Side-chain changes in a minibinder against KIF21A

The target is kinesin-like protein KIF21A isoform X2 from Watersipora subatra.

Target sequence: MRLTNTQTGGTQNKKAQSFGTVSSCDKVTSSNQSLICVKKAVGHTKAVLSICAAENLLVSGSKDLTCKVWNMSIGSEVLCLGGHPNYVSKVRYCEVNRLVYTVSNSFVKMWDIRAGAKCITVLSSSGLVHDSIPVEPASSSQAILQQGEQQIFDIQVSRDGHKLYTTTGTTVQLWDLNT

Starting binder sequence: NNALRYRLRYLKNQRERFRLNLAHLASKLKDPEVSEEIKEEIRKAAELIKGWLKDDEKEIAAVEKALAAS

A model of the two together, with the target as the first chain:
Amino acid sequence: MRLTNTQTGGTQNKKAQSFGTVSSCDKVTSSNQSLICVKKAVGHTKAVLSICAAENLLVSGSKDLTCKVWNMSIGSEVLCLGGHPNYVSKVRYCEVNRLVYTVSNSFVKMWDIRAGAKCITVLSSSGLVHDSIPVEPASSSQAILQQGEQQIFDIQVSRDGHKLYTTTGTTVQLWDLNT
Amino acid sequence: NNALRYRLRYLKNQRERFRLNLAHLASKLKDPEVSEEIKEEIRKAAELIKGWLKDDEKEIAAVEKALAAS
Repeated sequence: MRLTNTQTGGTQNKKAQSFGTVSSCDKVTSSNQSLICVKKAVGHTKAVLSICAAENLLVSGSKDLTCKVWNMSIGSEVLCLGGHPNYVSKVRYCEVNRLVYTVSNSFVKMWDIRAGAKCITVLSSSGLVHDSIPVEPASSSQAILQQGEQQIFDIQVSRDGHKLYTTTGTTVQLWDLNT
Repeated sequence: NNALRYRLRYLKNQRERFRLNLAHLASKLKDPEVSEEIKEEIRKAAELIKGWLKDDEKEIAAVEKALAAS
């Protein structure tokens, strides 16, 4: 629509965080393309580091310290999960329990997306369970870990949502979630 | 009380995002390129978000009351 879409088109970004929308990609004018871009999800203000998709939902984690949940059928974000201490470096979604898992620094946060982005559990790399109160991001001290904690690099969740696997350094840990 | 003040700011931000979402969905309901099937999904999503917005407003009031009592 606007000619400014190729520039830093949001001209003056005085608004808070951009609301995420799904838009069509440019039409294909060549018939020799083997892959076609059909849609793009626009709204994160820094690099998207991780995605997870299930049915019509897309879950994304970003350097903008947020996780977004998108309904791709409707074409918009449904939820924006904030309060992370650092980049949201990994995201996972379990369809069975409807929980989104976000990783930031040494923490895994668990979010019930049926309840409007309520964070229900925060697990640290040491196994401590914390209050689910959102934590205001530290300004630029993004690498500081609490004593006894390690950076979590990746997670996986079992299909039934009862087991969580985390990686720290050279180790994989298995956590029983007892849900 | 710092935890409660941060929680209040967080809830107010979330309330504003739900309001923005509802405004966006209302705009999509007016878009003739959106199919009636998708418009029905939008209406269902809008009802969920309205409920979450109401829950946020209730929690905001509770936190404000707790801060005033301290």

All structures and binding outcomes here are computational predictions, not measurements.

The first step changes the binder from L to F at position 25, I to L at position 38 and W to I at position 52. Predicted affinity is far lower, so the starting design stays. Binder W52 lies against target V78, L79 and R114 to G116, hydrogen bonding to the R114 backbone. Isoleucine cannot form that bond and reaches only G116, a loss that probably outweighs the other changes' added contact with target I74.

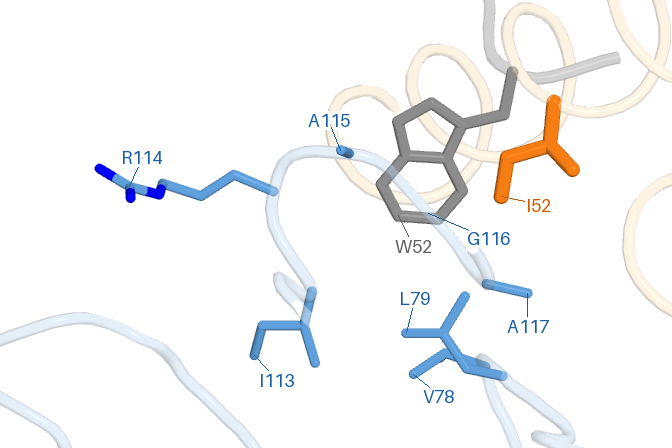
W to I at position 52 near target L79 and R114, with the old side chain gray, the new orange and target residues blue. The close-ups each come from a single predicted structure, whose polar contacts are dashed; a bond that most other predictions lack is treated as absent in the text.

With R to E at position 7 and H to R at position 24, the design ranks better, and both changes are kept. Binder position 7, previously free, now touches target P134, while R24 retains target F19 but loses T21. Binder Y10 also gains a hydrogen bond to the target G82 backbone, so the benefit may be partly indirect.

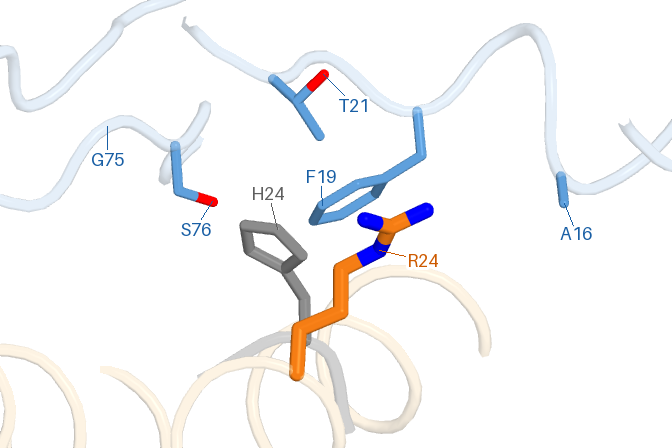
H to R at position 24, near target F19 and T21.

Next come A to S at position 3, R to L at position 9 and R to P at position 17. The modelled interface deteriorates sharply, and the binder cannot be placed reliably. The arginines had formed salt bridges with target E136 and E77, and proline probably disrupts the first helix as well.

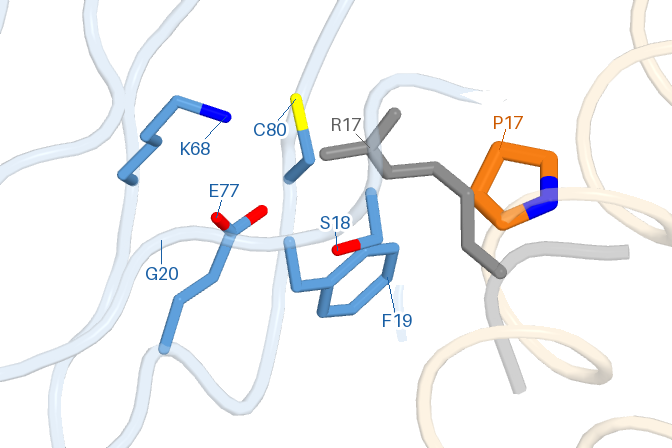
R to P at position 17, near target S18, E77 and C80.

Changing A to K at position 3, F to Y at position 18 and L to A at position 20 gives higher predicted affinity and a new best design so far. The binder shifts, and its K3 forms a salt bridge with target D131. Position 18 exchanges contact with target L79 for a hydrogen bond to the A117 backbone, presumably through its new hydroxyl. Position 20 has no steady contact before or after.

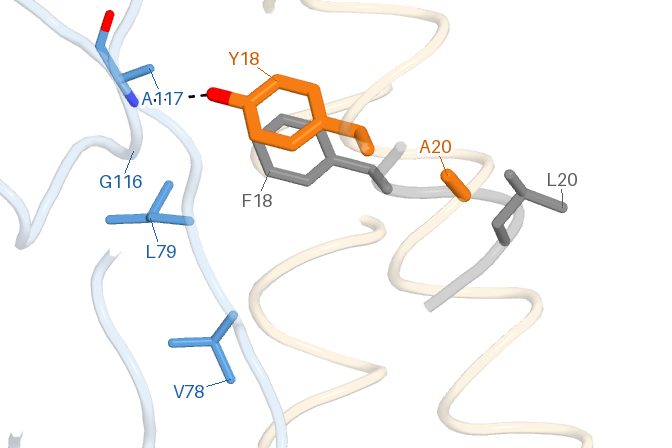
F to Y at position 18 and L to A at position 20, with target L79 and A117.

The next step combines N to S at position 21, V to L at position 34 and W to Q at position 52, and ranks far worse. The binder shifts, and position 21 leaves target E77 and V78 for F19. Glutamine bonds to the target A117 backbone but lacks tryptophan's broad ring, a likely cost. Loop position 34 stays outside the interface.

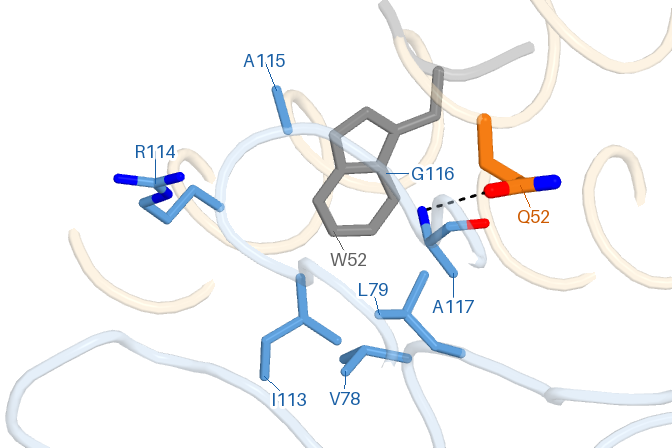
W to Q at position 52, near target R114 and A117.

After R to Y at position 9 and R to S at position 17, the modelled interface improves, and this becomes the best design so far. Position 9 trades its salt bridge with target E136 for contact with P137, while serine only grazes target C80, where arginine had rested. The binder shifts, bringing its Y6 against target P134 and P137. Aromatic rings pair well with proline, which may explain the gain.

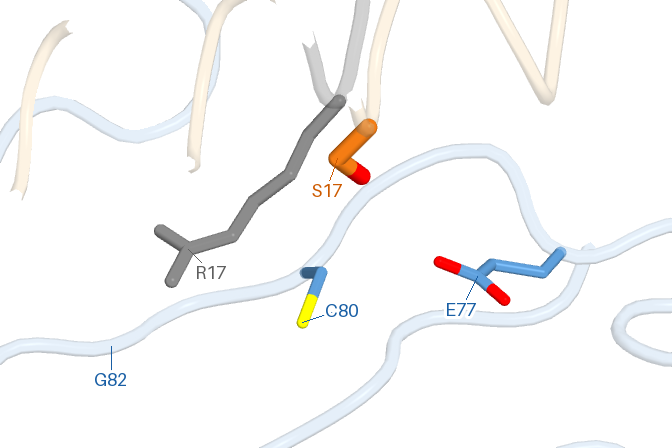
R to S at position 17, near target E77 and C80.

In the second helix, I to H at position 42 and I to V at position 49 make predicted affinity much lower, with no dependable binding geometry. The isoleucines had covered target I74 and V78. A polar ring and a shorter side chain probably suit these hydrophobic residues less well.

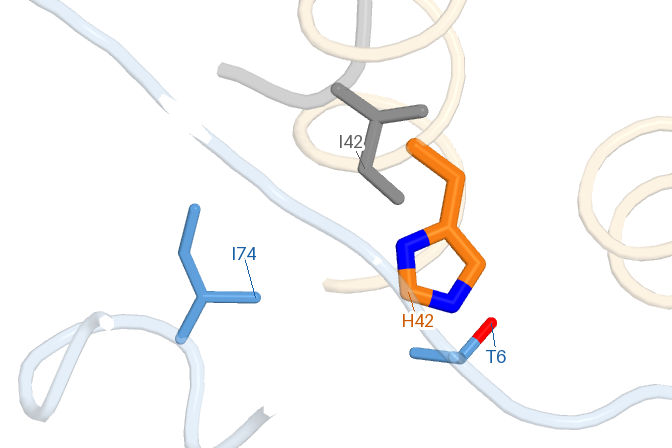
I to H at position 42, near target T6 and I74.

A design with Y to M at position 10 and R to D at position 24 ranks worse. Methionine stays beside target G83 but loses tyrosine's packing and backbone hydrogen bond at V135. Aspartate bonds to target S76 instead of the F19 backbone and gives up contact with F19 and G20. Either loss could matter.

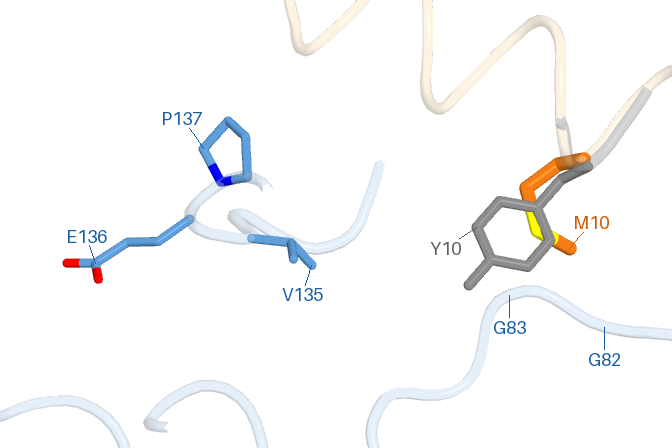
Y to M at position 10, near target G83 and V135.

Changing S to H at position 17 and I to V at position 42 lowers predicted affinity. Histidine meets target C80 more fully and valine retains target I74, so local contacts do not explain the result. Farther away, binder Y6 gains a hydrogen bond to target E136 but leaves P134, V135 and P137, which may be the cost.

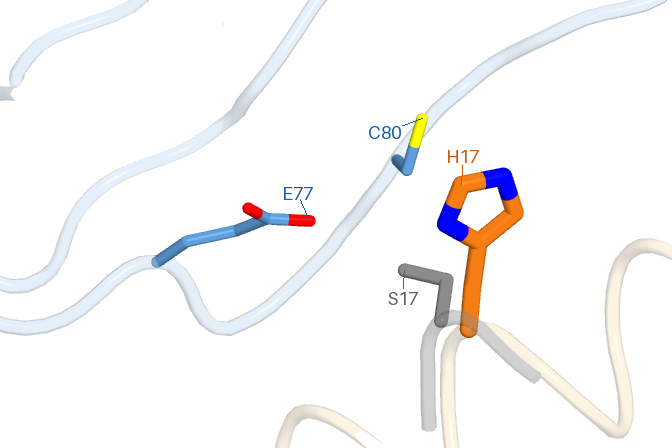
S to H at position 17, near target E77 and C80.

With Y to L at position 9 and L to F at position 25, the modelled interface deteriorates. Leucine loses target P137, and binder Y10 moves its backbone hydrogen bond from target V135 to A117. Phenylalanine's fuller contact with target I74 apparently does not compensate.

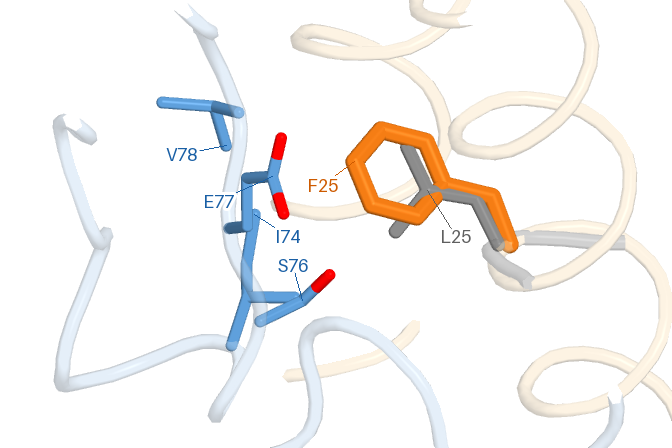
L to F at position 25, near target I74 and S76.

The combination of Y to R at position 6, Y to G at position 9 and E to V at position 41 ranks far worse and yields no trustworthy complex. Binder E41 had only brushed target I74. Likelier causes are the removal of both rings from target P134 to P137 and glycine's tendency to loosen helices.

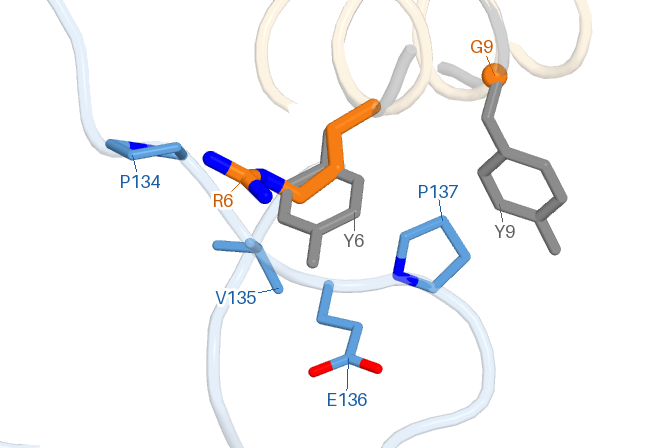
Y to R at position 6 and Y to G at position 9, overlaid on the earlier pose beside target P134 to P137.

Pairing S to H at position 17 with R to H at position 24 gives much lower predicted affinity. Binder H17 again meets target C80, while H24 touches target F19 and T21 without arginine's backbone hydrogen bond. Binder Y6 and Y9 both lose target P137, suggesting a disturbance along the helix.

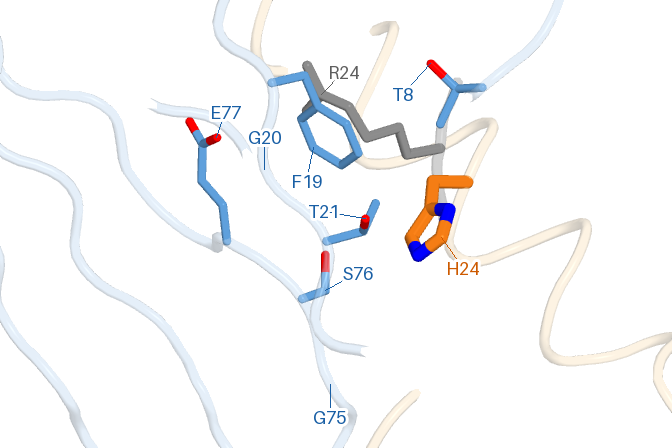
R to H at position 24, near target F19, G20 and T21.

Following K to N at position 28 and W to L at position 52, the modelled interface deteriorates severely, and the binder's placement is uncertain. Asparagine may be too short for lysine's bond to the target G75 backbone, and leucine's side chain cannot reproduce tryptophan's bond to target R114.

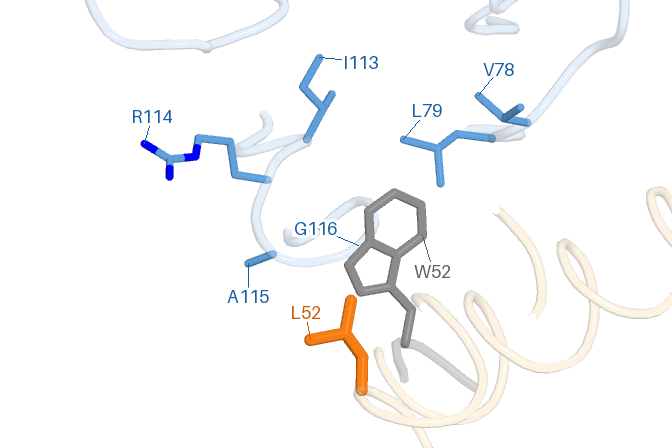
W to L at position 52, near target L79 and R114.

With Y to H at position 6 and W to Y at position 52, the design ranks far worse, again without a reliable placement. Both replacements are aromatic but smaller, and may fit less well against target P134 to P137 and R114 to G116, respectively.

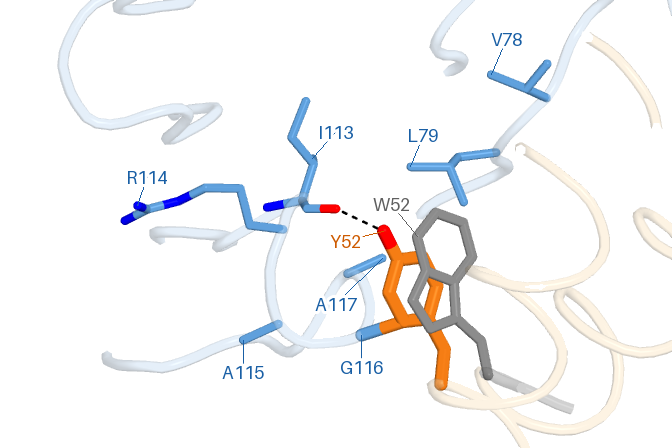
W to Y at position 52, near target L79 and R114 to G116.

Changing Y to E at position 10, L to I at position 25 and A to V at position 45 leaves predicted affinity far lower. Glutamate holds neither target G83 nor V135, and binder Y6 loses target P134 to E136. These losses appear to outweigh the closer contact of binder I25 and V45 with target I74.

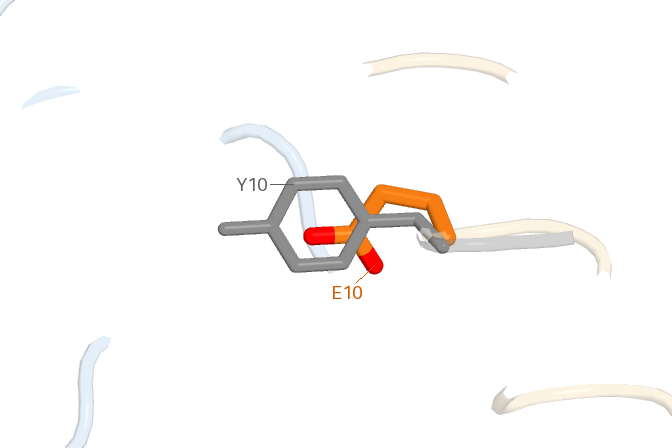
Y to E at position 10, with the old binder overlaid on the new pose and no target residue near enough to draw.

The best design overall comes from the sixth step and ranks far better than the start. It carries K3, E7, Y9, S17, Y18, A20 and R24.

Final binder sequence: NNKLRYELYYLKNQRESYRANLARLASKLKDPEVSEEIKEEIRKAAELIKGWLKDDEKEIAAVEKALAAS

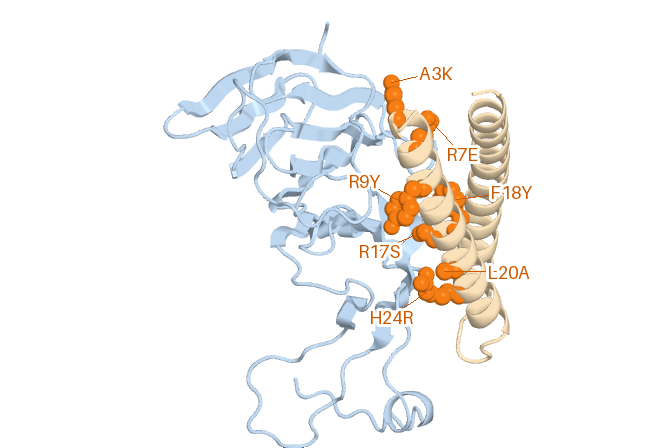
The final complex, with the target pale blue, the binder pale orange and side chains changed from the start as orange spheres.

Because changes always come in groups, individual roles remain inferences. On the binder's first helix, the predictions favor tyrosines at positions 6, 9 and 10 against target P134 to P137, and a small serine at 17. They also favor side chains that hydrogen bond to the target backbone: binder Y18, N21, R24 and K28 reach target A117, V78, F19 and G75, respectively. On the second helix, they favor isoleucines at 38, 42 and 49 against target I74 and V78, and tryptophan at 52 across target L79 and R114 to G116, with binder E59 pairing with target K118. They disfavor replacing that tryptophan or those tyrosines, putting proline or glycine in the first helix, and adding bulk near target I74 at the expense of the aromatic contacts.